Side-chain substitutions in a minibinder against a Burkholderiales (2Fe-2S)-binding protein

The site on this (2Fe-2S)-binding protein from Burkholderiales mixes greasy side chains with acidic groups and arginines, many of them on loops. A binder has to cover the nonpolar surface while leaving each nearby charge either a partner or access to water. The candidate here is a helical minibinder of 94 residues. Every structure and binding effect described below is a computational prediction, not a measurement.

Target sequence: MTSHNTFSIFTVHVQPADLQYDVEGDLTLLEAADMSRIELPSSCRNGTCRTCICRLVSGEVDYTVEWPGLSAEEKAEGYVLPCVARPRSNVVIEQPEARAT

Starting binder sequence: SPYQLLIAQRKEAANYFKRARQDPKFSPEQKEIILKLILELMRFMMDNWKKFDKEMEKNRGNPKKQKEVAQFYYGKMNKGFQKSKKIIEELAKQ

The binder presents its first two helices to the site. At one end, its Lys18, Leu35, Ile38 and Met42 gather around target Phe7. At the other, its Met46 and Trp49 lie against target Met35. Binder Arg10 pairs with target Glu24, and binder Arg43 with target Asp26 and Glu31. Each mutant is made from and compared with the template, meaning the best design so far.

The first mutant is Tyr3Asp. Predicted outcome: essentially no change in affinity. On helix 1, the tyrosine rests against target Arg37, and the aspartate keeps that contact while adding a salt bridge. The new charge pair may only repay the cost of shedding water. The starting design remains the template.

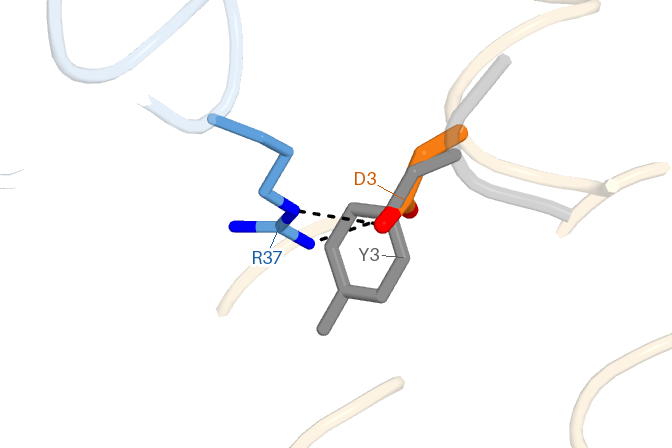
Tyr3Asp beside target Arg37, with the old side chain in gray, the new one in orange and target residues in blue. Each close-up shows one of several predicted models, with close polar atoms joined by dashes; the text goes by what most predictions agree on, which may be fewer bonds.

With Ile7Gln/Trp49Tyr, binding is expected to fall far below that of the template. Binder Ile7 originally touches target Ser36 and Arg37, while Trp49 on helix 2 covers target Asp34, Met35 and Arg37 and hydrogen-bonds to the Asp34 backbone. The mutant cannot be placed reliably on the target and is dropped. Both substitutions reduce nonpolar surface, but this pair does not separate their effects.

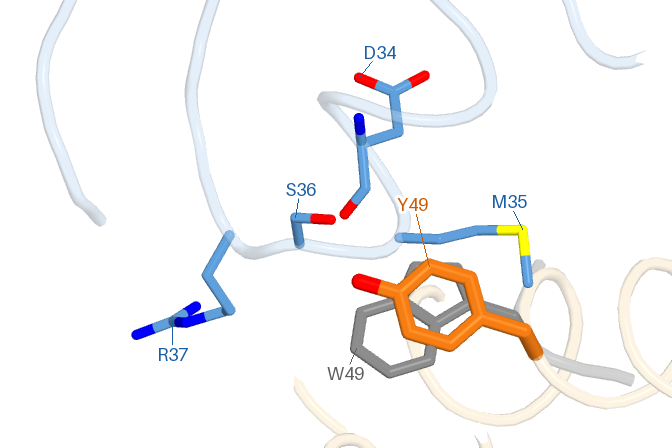
Trp49Tyr, laid onto the earlier design's pose, near target Asp34, Met35, Ser36 and Arg37.

Introduced into helix 2, Met42Arg severely impairs predicted binding. The methionine lies against target Phe7, and no dependable complex emerges with arginine in its place. A charged group is probably hard to accommodate on this nonpolar patch, so methionine stays.

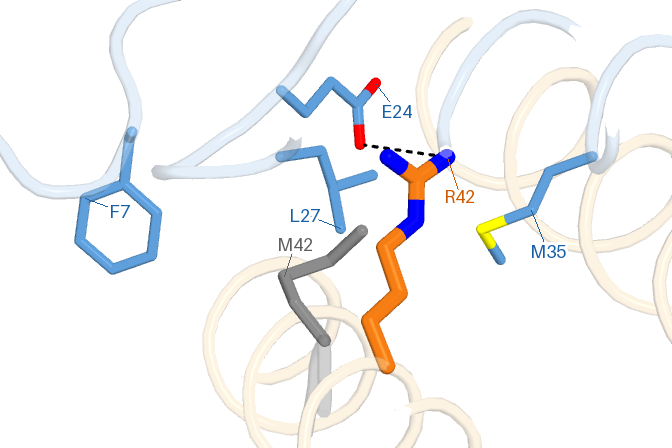
Met42Arg with target Phe7, Glu24, Leu27 and Met35.

For Arg21Met, the predicted outcome is a large gain of affinity. The arginine on helix 1 has no lasting contact with the target, whereas methionine settles against target Phe7. A flexible, uncharged side chain can follow the surface of the ring and likely shields more of it from water. This mutant becomes the template.

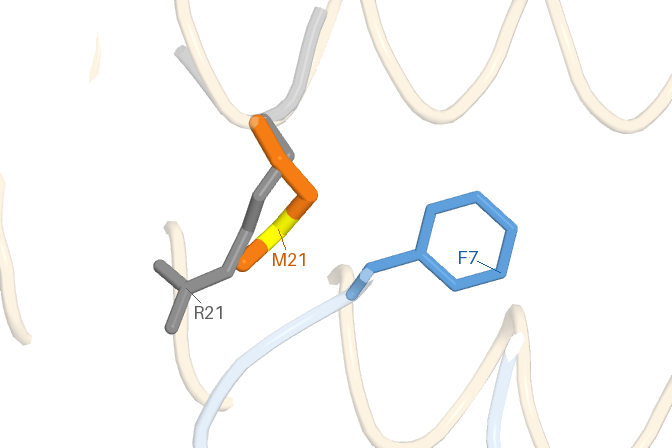
Arg21Met next to target Phe7.

Once Lys18Ile/Ile38Phe is made, binding is expected to decrease relative to the template. Binder Ile18 touches target Phe7 and Ile9, as the lysine does. On helix 2, Phe38 keeps the contact with target Phe7 and extends to Glu24 and Gly25. Elsewhere, binder Arg43 picks up target Leu27, but binder Arg10 loses its hydrogen bond to the backbone of target Asp22. That loss may matter, though the contacts do not show which substitution is responsible. The pair is not kept.

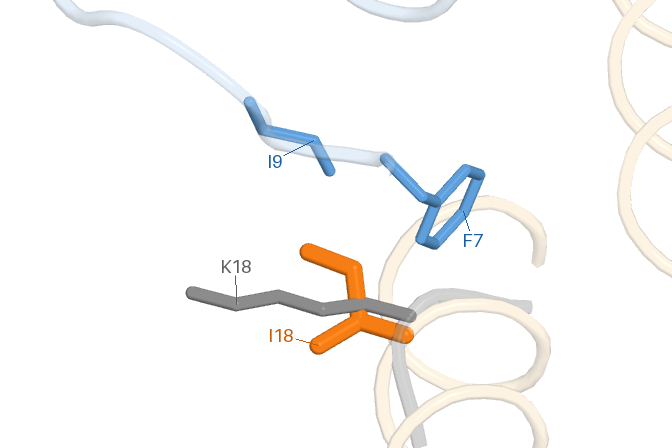
Lys18Ile with target Phe7 and Ile9.

In this binder, Arg10Trp/Met46His is predicted to weaken binding greatly. The template's Arg10 forms a salt bridge with target Glu24, hydrogen-bonds to target Ser36 and the Asp22 backbone, and leans on Met35. Binder Met46 lies across target Glu31 and Met35. The mutant has no trustworthy bound arrangement and is set aside. Tryptophan seems unable to reproduce the arginine's polar network, although the histidine may also contribute.

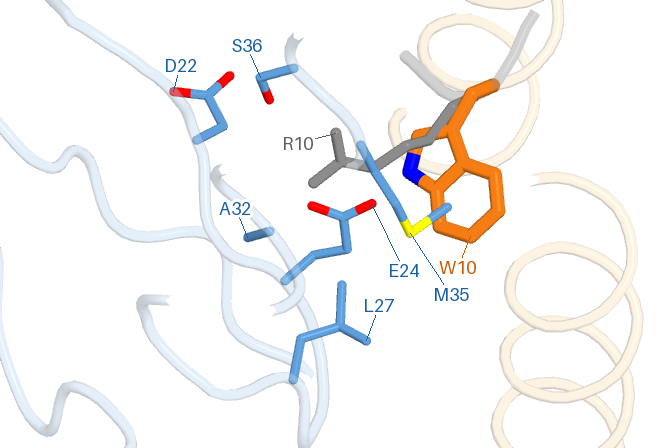
Arg10Trp, laid onto the earlier design's pose, among target Asp22, Glu24, Leu27, Ala32, Met35 and Ser36.

Next is Leu35Ser/Trp49Tyr. Predicted outcome: loss of affinity. Binder Leu35 touches target Asn5 and Phe7, while serine holds on to neither. Binder Tyr49 retains target Met35 but gives up the tryptophan's packing against Asp34 and Arg37, along with the backbone hydrogen bond. Both ends of the interface lose contact, so either could account for the decline. The template is unchanged.

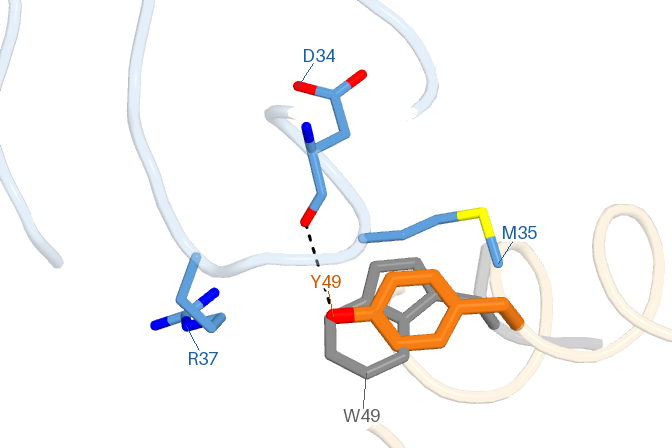
Trp49Tyr in the double mutant, with target Asp34, Met35 and Arg37.

With Trp49Tyr alone, binding is expected to drop sharply, and the binder no longer has a well-defined position on the target. This isolates the value of the tryptophan, which stays. Its broad indole apparently spans target Asp34, Met35 and Arg37 while aiming an NH at the backbone, a geometry that tyrosine does not match. The contacts do not explain why the penalty is milder when Leu35Ser is also present.

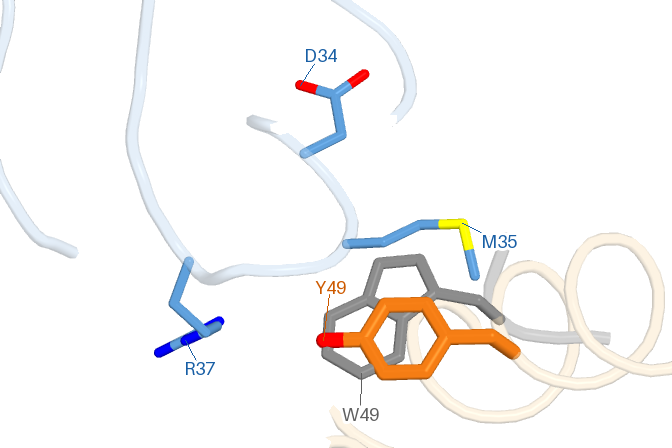
Trp49Tyr as a single substitution, with target Asp34, Met35 and Arg37.

Placed in helix 2, Met46Tyr improves modelled binding. Tyrosine preserves the methionine's packing against target Glu31 and Met35 and adds hydrogen bonds to target Asp34 and Arg45. The ring appears to provide nonpolar cover while carrying its hydroxyl out to the charged rim. Binder Ile7 loses touch with target Ser36, and binder Leu35 with target Phe7, but the trade is favorable. Tyr46 joins Met21 in the template.

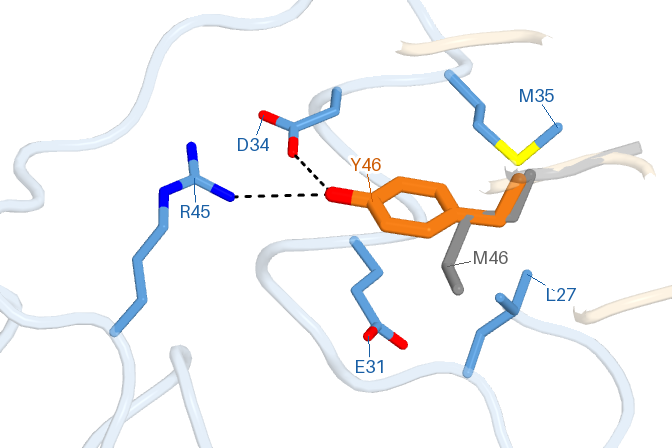
Met46Tyr among target Leu27, Glu31, Asp34, Met35 and Arg45.

For Leu39Arg, the prediction is about the same affinity. Either side chain reaches from helix 2 to target Gly25 and Asp26, and the arginine forms no salt bridge despite the nearby acid. Binder Tyr46 gains packing against target Leu27 and Asp34, while binder Tyr3, Lys18 and Met42 lose interactions with target Arg37, Ile9 and Phe7, respectively. These shifts may cancel out. Leucine is retained.

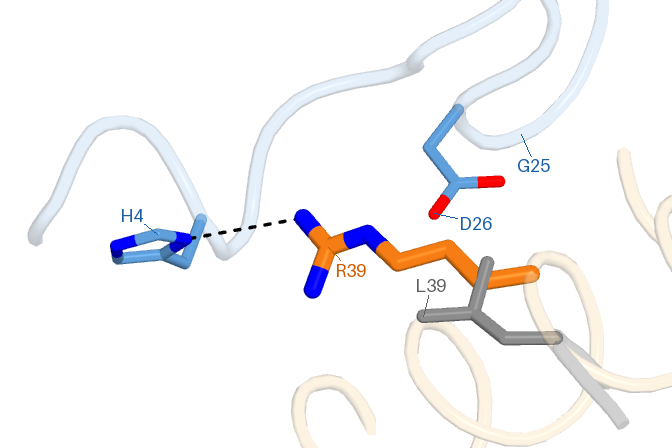
Leu39Arg near target His4, Gly25 and Asp26.

Once Tyr46His is introduced, binding is expected to decrease steeply. Histidine touches target Leu27, Glu31 and Met35 but lacks the tyrosine's hydrogen bonds to Asp34 and Arg45. Binder Met42 also comes away from target Glu24, Gly25 and Leu27, although binder Leu35 regains target Phe7. The shorter ring probably cannot reach the polar partners, and the template keeps tyrosine.

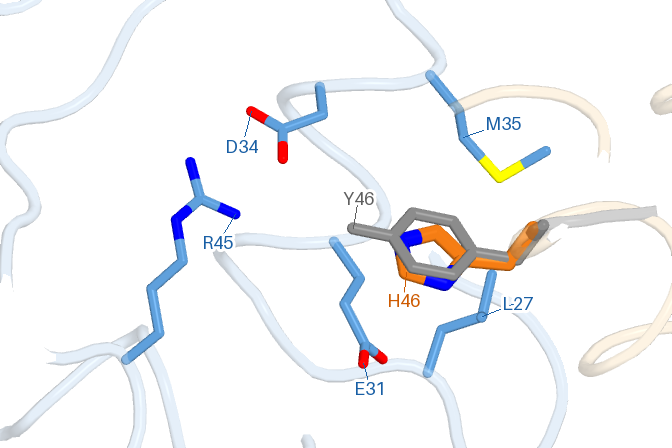
Tyr46His among target Leu27, Glu31, Asp34, Met35 and Arg45.

The pair Leu39His/Tyr46Gly strongly impairs computed binding. Binder His39 only grazes target Asp26, where leucine covers both Gly25 and Asp26, and Gly46 keeps none of the tyrosine's contacts. Binder Arg43 loses its salt bridges and Trp49 its backbone hydrogen bond, while Arg10 gains a bond to the backbone of target Met35. Glycine could leave a gap and loosen the helix, but its share of the loss is not isolated. Neither substitution is carried forward.

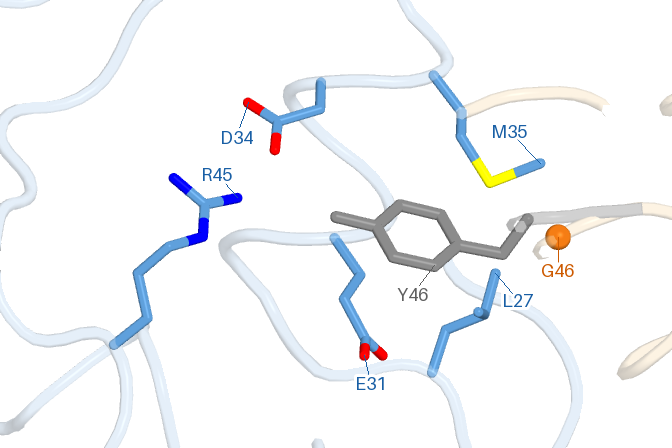
Tyr46Gly with target Leu27, Glu31, Asp34, Met35 and Arg45.

The next mutant is Leu35Ala/Ile38Phe. Predicted outcome: gain of affinity. Binder Ala35 touches target Asn5 and Phe7, where the template's leucine reaches only Asn5. Binder Phe38 spreads beyond target Phe7 to Ile9, Glu24 and Gly25. Binder Arg10 adds a hydrogen bond to the backbone of target Met35 and binder Tyr46 packs more widely, while binder Tyr3, Ala14 and Lys18 give up some interactions.

The small alanine may make room for the larger ring. However, Phe38 also appears in the earlier losing pair, with a different companion and template, so the credit belongs to this combination as a whole. Both substitutions enter the template.

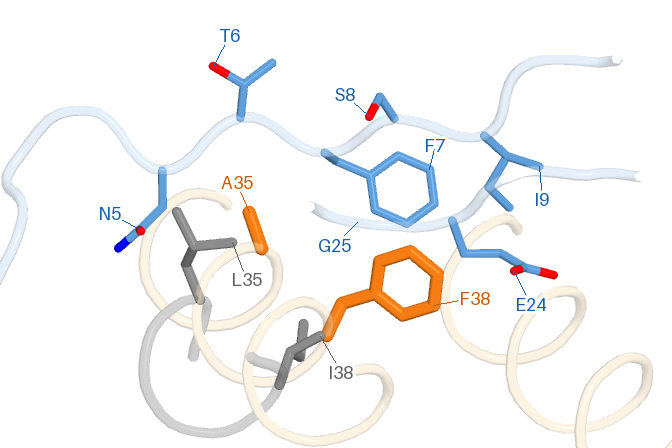
Leu35Ala/Ile38Phe facing target Asn5, Phe7, Ile9, Glu24 and Gly25.

With Phe17Tyr/Trp49Arg, binding is expected to be far weaker than the template's. Binder position 17, on helix 1, contacts target Phe7 with either ring. Binder Arg49 touches target Met35 and bonds to its backbone, but loses the tryptophan's hold on Asp34 and brings a positive charge close to target Arg37. Binder Arg10 also loses its backbone hydrogen bonds and its packing against target Glu24. Repulsion and the missing indole are plausible causes, though Tyr17 is not tested alone. The mutant is dropped.

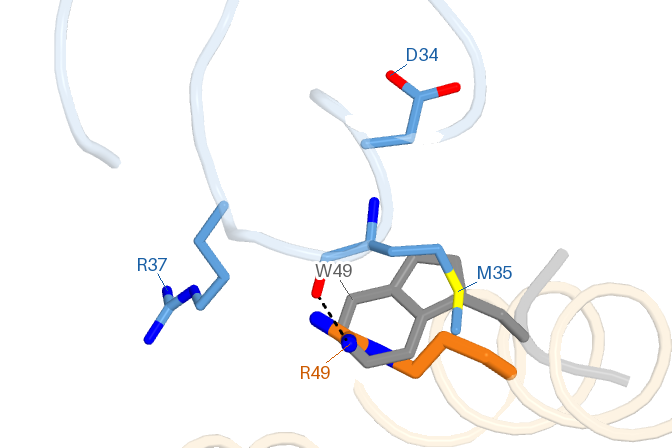
Trp49Arg beside target Asp34, Met35 and Arg37.

Further along helix 2, Asp53Tyr impairs predicted binding. Both side chains merely brush target Arg37, but in the mutant binder Trp49 no longer rests against that arginine. The added bulk or the lost negative charge may shift it away from the indole. Aspartate stays.

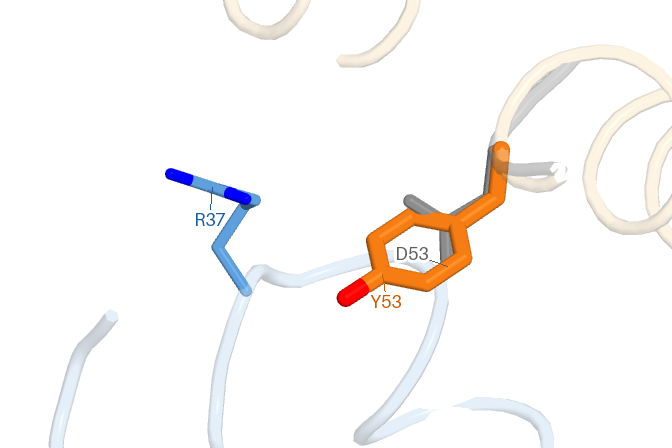
Asp53Tyr near target Arg37.

For Lys36Glu, the predicted outcome is no appreciable change in affinity. The lysine on helix 2 touches target Asn5, and glutamate finds no consistent partner. That contact seems to contribute little, since even a charge reversal is tolerated. The template stands.

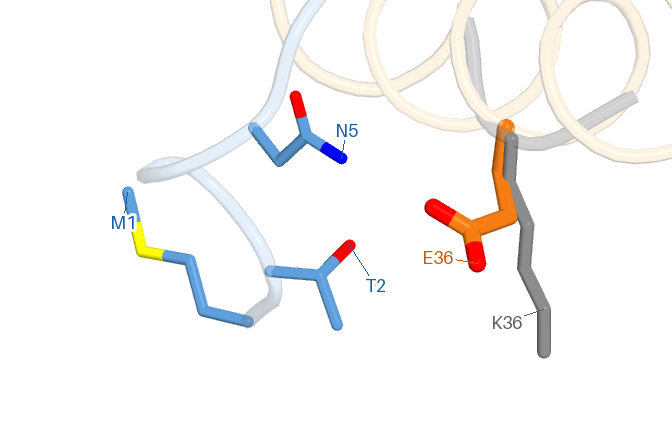
Lys36Glu with target Met1, Thr2 and Asn5.

Once Glu32Asp is made, binding is expected to stay about level with the template. The glutamate on helix 2 only skims target Ser3 and Asn5. Aspartate sits against target His4 and Asn5 and hydrogen-bonds with both the backbone and side chain of Asn5. These bonds near the target's chain end may simply replace bonds to water. The substitution is not adopted.

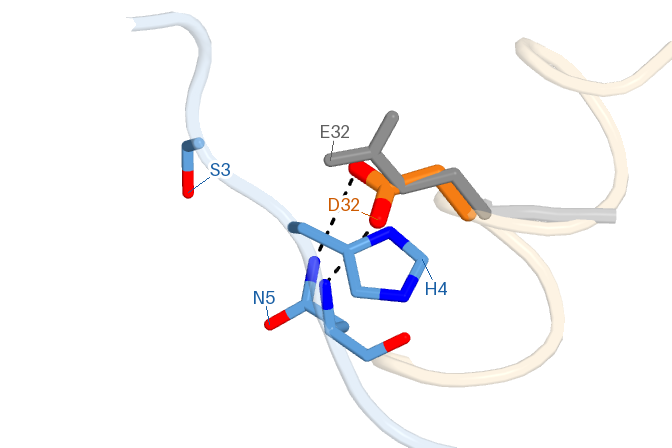
Glu32Asp with target Ser3, His4 and Asn5.

The best design overall carries Arg21Met/Leu35Ala/Ile38Phe/Met46Tyr. It is predicted to bind far better than the starting design, and its interface is modelled with confidence.

Final binder sequence: SPYQLLIAQRKEAANYFKRAMQDPKFSPEQKEIIAKLFLELMRFMYDNWKKFDKEMEKNRGNPKKQKEVAQFYYGKMNKGFQKSKKIIEELAKQ

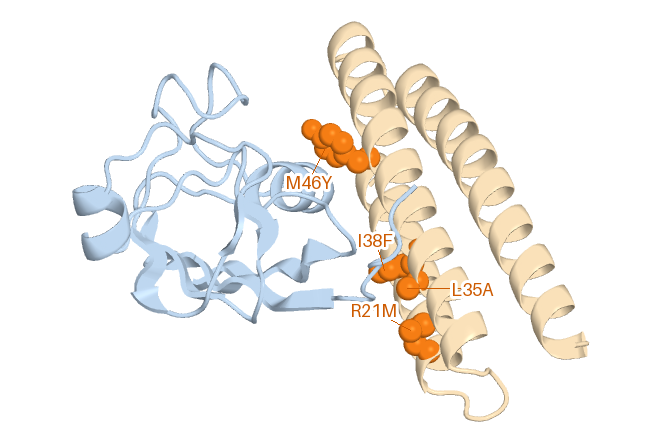
The whole final complex, with the target in pale blue, the binder in pale orange and the side chains that differ from the start as orange spheres.

The predictions favor a binder that surrounds target Phe7 with nonpolar side chains: methionine at binder position 21, alongside Phe17 and the combination of a small Ala35 with an aromatic Phe38. Nearby, binder position 42 is much better served by methionine than by arginine. Around target Asp34 and Met35, they favor large aromatics that also make hydrogen bonds, with binder Tyr46 reaching target Asp34 and Arg45 and binder Trp49 bonding to the Asp34 backbone. Binder Arg10 and Arg43 supply positive partners for target Glu24, Asp26 and Glu31, although neither arginine is tested on its own.

The changes to avoid are a smaller ring at binder position 46 or 49, arginine at 21 or 42 and probably at 49, and tyrosine at 53. Changing charges or adding polar contacts at binder positions 3, 32, 36 and 39 brings no clear predicted benefit.